User: How does this 92-residue minibinder sit on its target, the human UPF0696 protein C11orf68?

Target: EDGFTAEHLAAEAMAADMDPWLVFDARTTPATELDAWLAKYPPSQVTRYGDPGSPNSEPVGWIAVYGQGYSPNSGDVQGLQAAWEALQTSGRPITPGTLRQLAITHHVLSGKWLMHLAPGFKLDHAWAGIARAVVEGQLQVAKVSPRAKEGGRQVICVYTDDFTDRLGVLEADSAIRAAGIKCLLTYKPDVYTYLGIYRANRWHLCPTLYESRFQLGGSARGSRVLDRANNVELT

Starting binder: SVTIRVEVRRGDRRYRFMFTVDSPEELRRVIERFLEFLRMFGVDEVTVEVEADSPEEAREIAEILRELFKELGFKDVTIRVEGDKVEVTGTL

Computed backbone of the complex, before any changes:
């Protein structure tokens, strides 16, 4: 309901981050083992809390694949959060440019393409395609939520290193499309996540920077990408 | 408007959240649902810090937080009110 906005989403995100993850790490695991791992842990069957009959007996917060080139660097998240706190008490205006500058200053530049799919074959197939793209080096890092007890859609997050690098973000969109993904994608910079800024926020900020829609055309891109801040088609 | 800071500990990991609300009623709604979720998840310790608009509002908020921590079963609850600031800590 309407009372489930930012605070509920923040709590769910925190809980998933704190619980164990199921990780295929291409930096330490041969690529030849990926298909067996995907068959063992399909996201439509891995349950959030380890339900009977699922492949996991313990809670799982996320299922993730790290590529060969993955180098974890969240930037200065503590400094970002402190600066954000100071900004809110300063009386200065809070705008999308403010968030962008905070992200640049504190080197919190990662972001992610998001897709939401119902449990089942389409989700598992999409995840397998993304996971292969990560292991093959076309993408760097991805994760997918496990199945919730009440069902509902699950999310695949495909990360990029720098939301201010439009070309890099668009290249990731193209790699996702090349993996056969046809659903709607939305792009959110991680700075909004670290600061707890969701769609229904008091500053009226739009955490979704880009929107990508599949488009048949035979091009390497295969999509139309809209810049949500400027309501401008990039392709 | 009122800034709420929440620090959550589970084992060796800590997370920090910030929310902004316009009234003590909105604060109660937001924090009640957040604490309910944290309790169900099974965190070890929660600290809520609030900077109110006045000392009178701070006292009102302190009572709201005291009631919520008690109703949700937090233990070892400590409450500190200094001017416009409230800090409540509890464990599960």
């Amino acid at each position: 309901e309407d009372g489930f906005t930012a605070e509920h989403l923040a709590a769910e995100a925190m809980a998933a981050d704190m619980d164990p993850w199921l990780v295929f790490d291409a930096r330490t695991t041969p690529a030849t083992e990926l298909d067996a791992w995907l068959a063992k842990y399909p996201p439509s069957q891995v349950t959030r809390y380890g339900d009977p009959g699922s492949p996991n007996s313990e809670p799982v917060g996320w299922i993730a694949v790290y590529g060969q080139g993955y180098s974890p660097n969240s930037g200065d998240v503590q400094g970002l959060q402190a600066a954000w706190e100071a900004l809110q008490t300063s009386g200065r205006p809070i705008t999308p440019g403010t968030l962008r500058q905070l992200a640049i200053t504190h080197h919190v530049l990662s972001g992610k393409w998001l897709m939401h799919l119902a449990p089942g074959f389409k989700l598992d197939h999409a995840w397998a395609g993304i996971a292969r793209a990560v292991v093959e080096g076309q993408l760097q890092v991805a994760k997918v939520s496990p199945r919730a007890k009440e069902g509902g859609r699950q999310v695949i997050c495909v990360y990029t290193d720098d939301f201010t690098d439009r070309l890099g973000v668009l290249e990731a969109d193209s790699a996702i499309r090349a993996a056969g993904i046809k659903c709607l994608l939305t792009y959110k910079p991680d700075v909004y996540t670290y600061l707890g800024i969701y769609r229904a926020n008091r500053w009226h900020l739009c955490p979704t920077l880009y929107e990508s829609r599949f488009q048949l055309g035979g091009s390497a891109r295969g999509s139309r990408v809209l810049d949500r801040a400027n309501n401008v088609e990039l392709t | 408007s009122v800034t709420i800071r929440v620090e959550v500990r589970r084992g060796d990991r800590r997370y920090r959240f910030m929310f902004t609300v316009d009234s003590p009623e909105e604060l109660r709604r937001v924090i009640e649902r957040f604490l309910e979720f944290l309790r169900m998840f099974g965190v070890d310790e929660v600290t809520v810090e609030v900077e109110a608009d006045s000392p009178e509002e701070a006292r009102e908020i302190a009572e709201i937080l005291r009631e919520l921590f008690k109703e949700l079963g937090f233990k070892d609850v400590t409450i500190r009110v200094e001017g416009d600031k409230v800090e409540v800590t509890g464990t599960l």

Reply: The model finds no reliable placement for it. All structures and outcomes here come from computation, not from experiment.

User: Does the M18->Y + R33->M variant hold onto the target as well as the start?

Reply: No, it is predicted to hold less well. With these swaps in the binder's second strand and first helix, it still has no settled pose, so contacts cannot explain the drop. The start remains the parent, the design we build on.

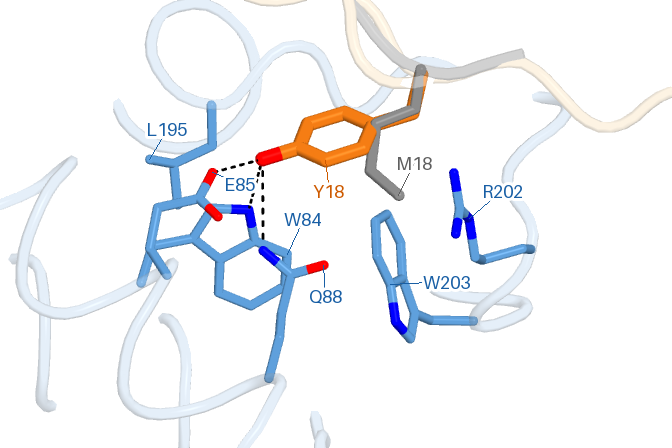
M18->Y near target W84, E85 and L195, with the old binder overlaid on the new pose, the old side chain gray, the new orange and target residues blue. These views use one predicted model apiece and draw its polar contacts as dashes; the text goes by what most predictions agree on, which may be fewer bonds.

User: Rate F37->W: helps, hurts, or neutral?

Reply: It hurts, by prediction. This enlarges a ring on the first helix, but placement stays uncertain and offers no explanation.

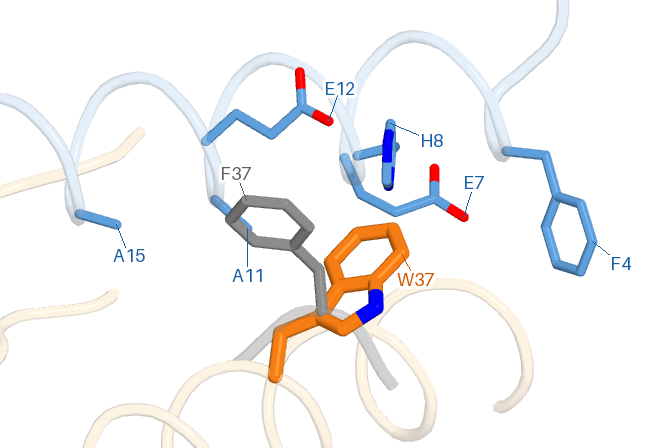
F37->W near target H8, A11, E12 and A15.

User: Does V30->F + F34->I lose affinity?

Reply: No, predicted affinity rises greatly, and a definite pose appears. On the binder's first helix, F30 lies against target A6 and E7, while I34 meets target M14. Shifting the aromatic bulk by one turn may fit the target helix better, though neither swap is tested alone. This becomes the parent.

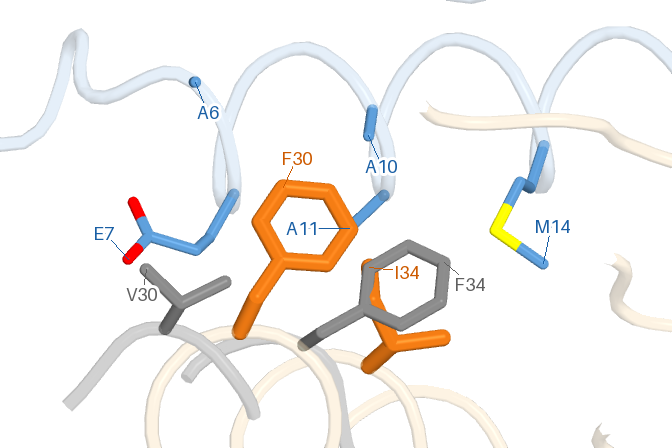
V30->F + F34->I with target A6, E7 and M14.

User: Does T3->V + M18->Y + F19->W strengthen binding?

Reply: No, modelled binding gets far weaker, and the pose becomes uncertain. In the parent's strands, T3 hydrogen-bonds to target E85, M18 touches target Q81, E85 and L195, and F19 rests on target A10 and M14. Any of the swaps could be responsible.

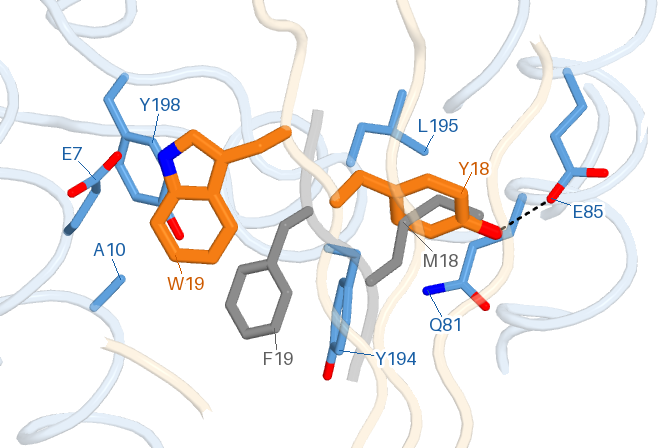
M18->Y + F19->W near target A10, Q81, E85 and L195.

User: Would F19->W + T20->V + R33->L bind weaker than the parent, or stronger?

Reply: Much weaker, the model predicts. Binder W19 keeps target M14 but trades A10 for Y198. Binder V20 lacks the hydroxyl that bonds to target W84 and the L195 backbone, while binder L33 touches target H8 as well as E7. Their effects cannot be separated here.

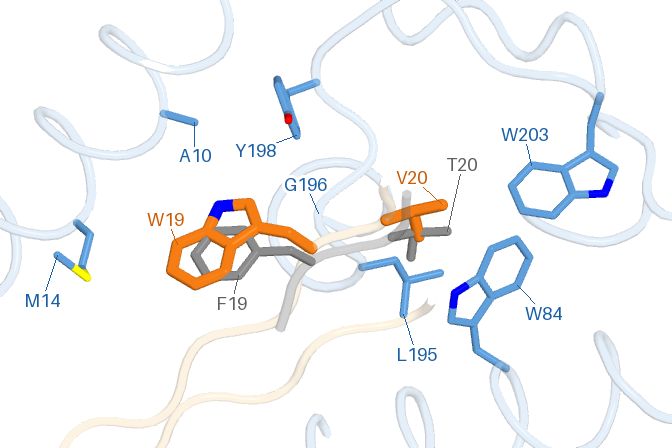
F19->W + T20->V with target M14, W84, L195 and Y198.

User: Is F19->W alone a poorer binder than the parent?

Reply: Yes, far poorer in prediction, with no dependable pose. The larger indole probably fits badly where this parent's phenylalanine meets target A10 and M14.

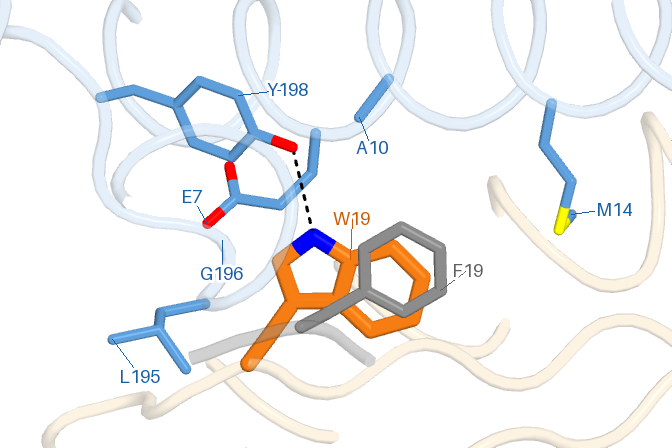
F19->W near target A10, M14 and Y198.

User: Does R33->L + F41->L hold on as well as the parent?

Reply: Yes, and it is expected to hold even better. On the first helix, L33 keeps target E7 and adds H8, while L41 keeps target A15 and M18 but leaves D19. Leucines may suit this surface better than the bulkier originals. Binder E26 also gains a salt bridge to target R199. Both swaps carry forward.

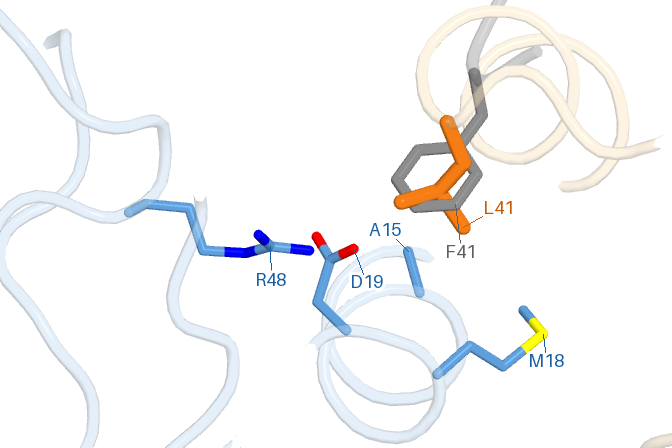
F41->L with target A15, M18 and D19.

User: Does T20->V help, hurt, or make no difference?

Reply: It is predicted to be neutral. This strand position loses its hydroxyl bonds to target W84 and L195, but keeps its backbone bond to target G196 and contact with W203. The hydroxyl seems dispensable. The parent stays.

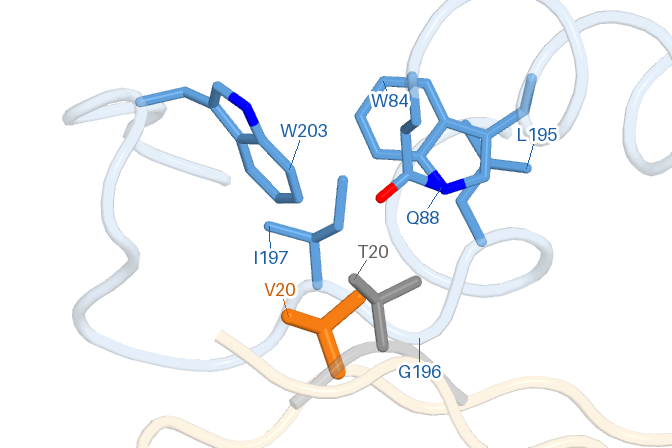
T20->V with target W84, L195, G196 and W203.

User: Does M18->Y + T20->V + F37->W + E51->K lose affinity?

Reply: Yes, much of the predicted affinity is lost. Binder Y18 gains a hydrogen bond to target E85 but drops a backbone bond to G196, and binder V20 loses its hydroxyl bonds. Binder W37 gives up target H8, while K51, on the third strand, only grazes target T89. No single cause is isolated.

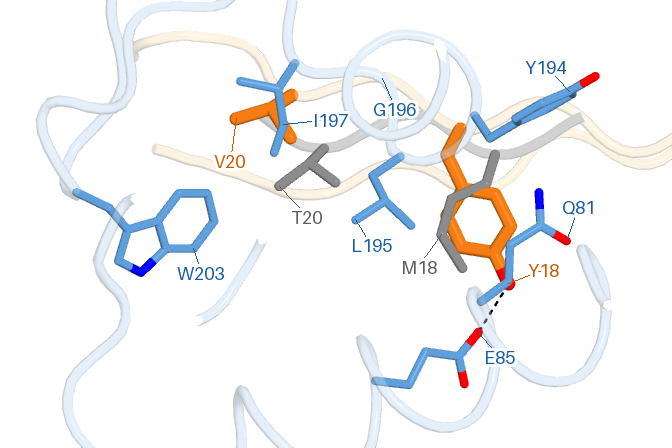
M18->Y + T20->V with target Q81, E85, G196 and W203.

User: Does V8->I + F37->W strengthen binding?

Reply: No, computed binding gets weaker. On the first strand, I8 touches target M18 just as valine does. Binder W37 keeps target A11, E12 and A15 but again loses H8, which may contribute.

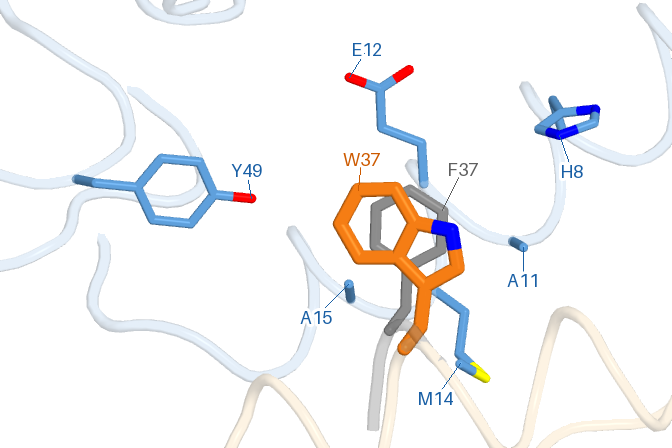
F37->W with target H8, A11, E12 and A15.

User: Would M18->Y + F19->W + T20->V + E51->K bind weaker or stronger?

Reply: Slightly stronger, by prediction, so this becomes the parent. Binder Y18 loses the backbone bond to target G196 but adds contact with W84 and a hydrogen bond to E85. Binder W19 reaches beyond target M14 to G196 and Y198. Binder V20 keeps its backbone pairing, and K51 brushes target T89.

W19 is damaging in an earlier parent, so its effect seems to depend on the surrounding swaps. The contacts do not settle why.

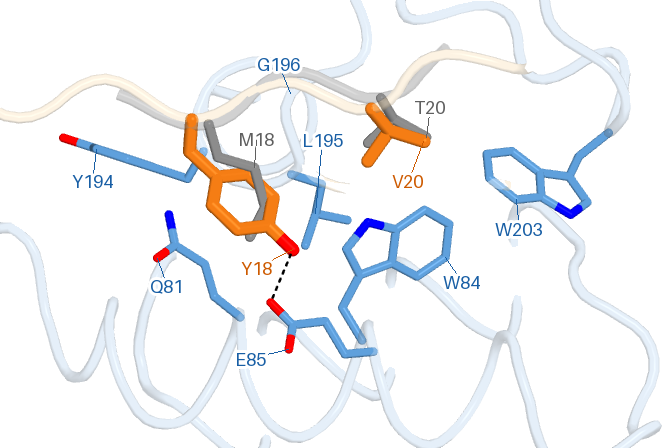
M18->Y + T20->V with target W84, E85, G196 and W203.

User: Is V20->T + S23->D + K51->R a poorer binder than the parent?

Reply: No, it is modelled as equivalent, and the parent stays. Binder T20 restores the bonds to target W84 and L195, loop residue D23 makes no lasting contact, and R51 leans on target E85. Losses elsewhere, including binder E26's bond to target Y198, may offset any gain.

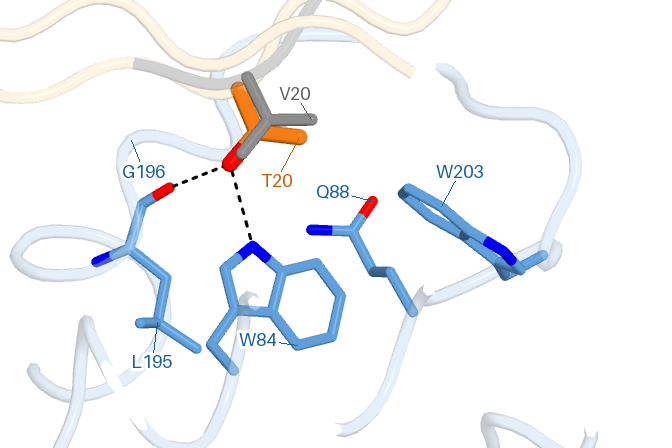
V20->T with target W84, L195 and G196.

User: Does D22->W hold on as well as the parent?

Reply: No, it is predicted to hold far less well. This loop position leaves target R202 for R199, A200 and N201, while binder S1 loses target Q88 and W203, and binder Y18 loses target W84. Replacing a small acid with a bulky ring beside the target's arginines may disturb this edge of the interface.

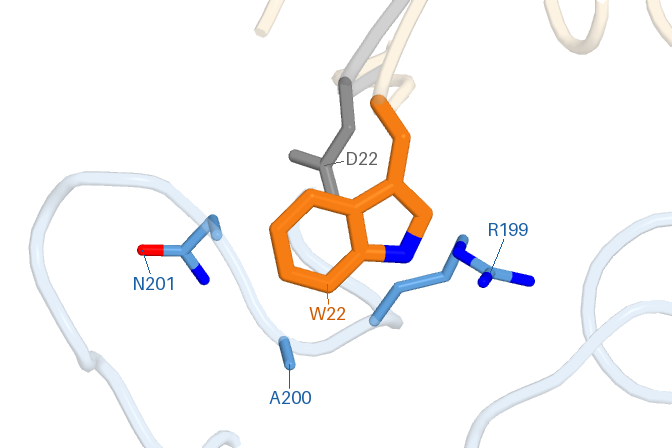
D22->W with target R199, A200 and N201, the old binder overlaid on the new pose.

User: How does V20->T + E26->R + F37->W rate?

Reply: Neutral in the model, so the parent stays. Binder R26 turns a like-charge approach to target E7 into a salt bridge, but loses the bond to Y198. Binder T20 regains its hydroxyl bonds, and W37 trades target H8 for Y49. Gains and costs may cancel.

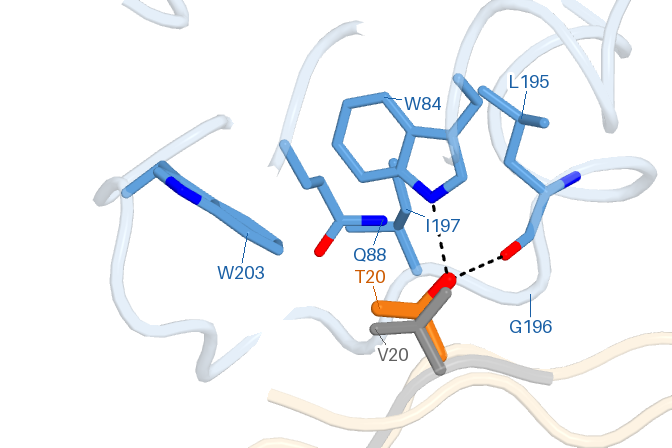
V20->T with target W84, L195, G196 and W203.

User: Does V20->T alone lose affinity?

Reply: No, predicted affinity is preserved. The bonds to target W84 and L195 return without clear benefit, perhaps because they only repay the cost of taking a hydroxyl out of water. The parent keeps V20.

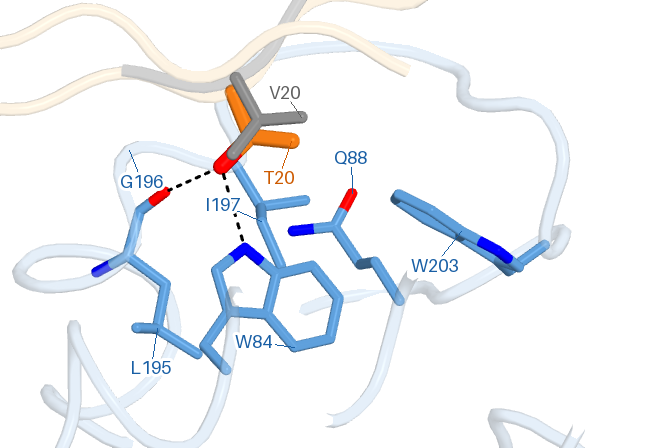
V20->T with target W84, Q88, L195 and W203.

User: Which design comes out best overall?

Reply: The current parent, predicted to bind far better than the start. It carries M18->Y + F19->W + T20->V + V30->F + R33->L + F34->I + F41->L + E51->K.

Its sequence: SVTIRVEVRRGDRRYRFYWVVDSPEELRRFIELILEFLRMLGVDEVTVEVKADSPEEAREIAEILRELFKELGFKDVTIRVEGDKVEVTGTL

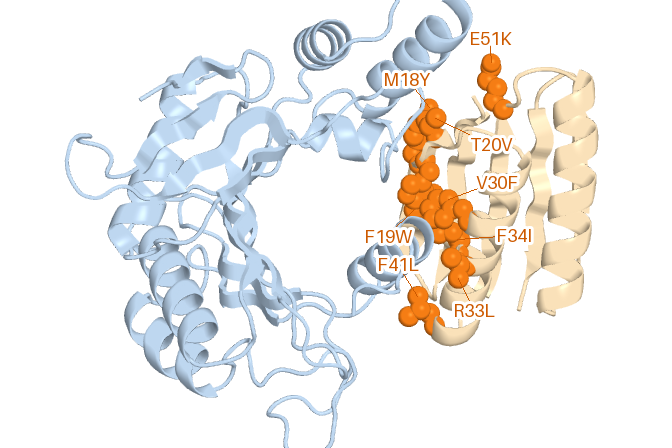
The whole complex, with the target pale blue, the binder pale orange and side chains that differ from the start as orange spheres.

User: What does this target want from a binder?

Reply: The predictions favor a hydrophobic helix face, made of binder F30, L33, I34, F37, L38 and L41, along the target helix from E7 to M18. The largest gain comes with an aromatic at 30 and an aliphatic at 34 together, and leucines at 33 and 41 jointly add more.

They also favor a strand running alongside. Binder F17 covers target M14 and M18, binder Y18 meets target W84, E85 and L195, and either valine or threonine at 20 pairs with the backbone of target G196. Nearby, binder R5, R10 and R29 form salt bridges with target E85, D19 and E7, though no swap tests them.

The predictions mostly discourage added bulk. Binder position 22 prefers aspartate to tryptophan, no variant with W37 improves on its parent, and W19 is tolerated only in the later background, together with Y18, V20 and K51.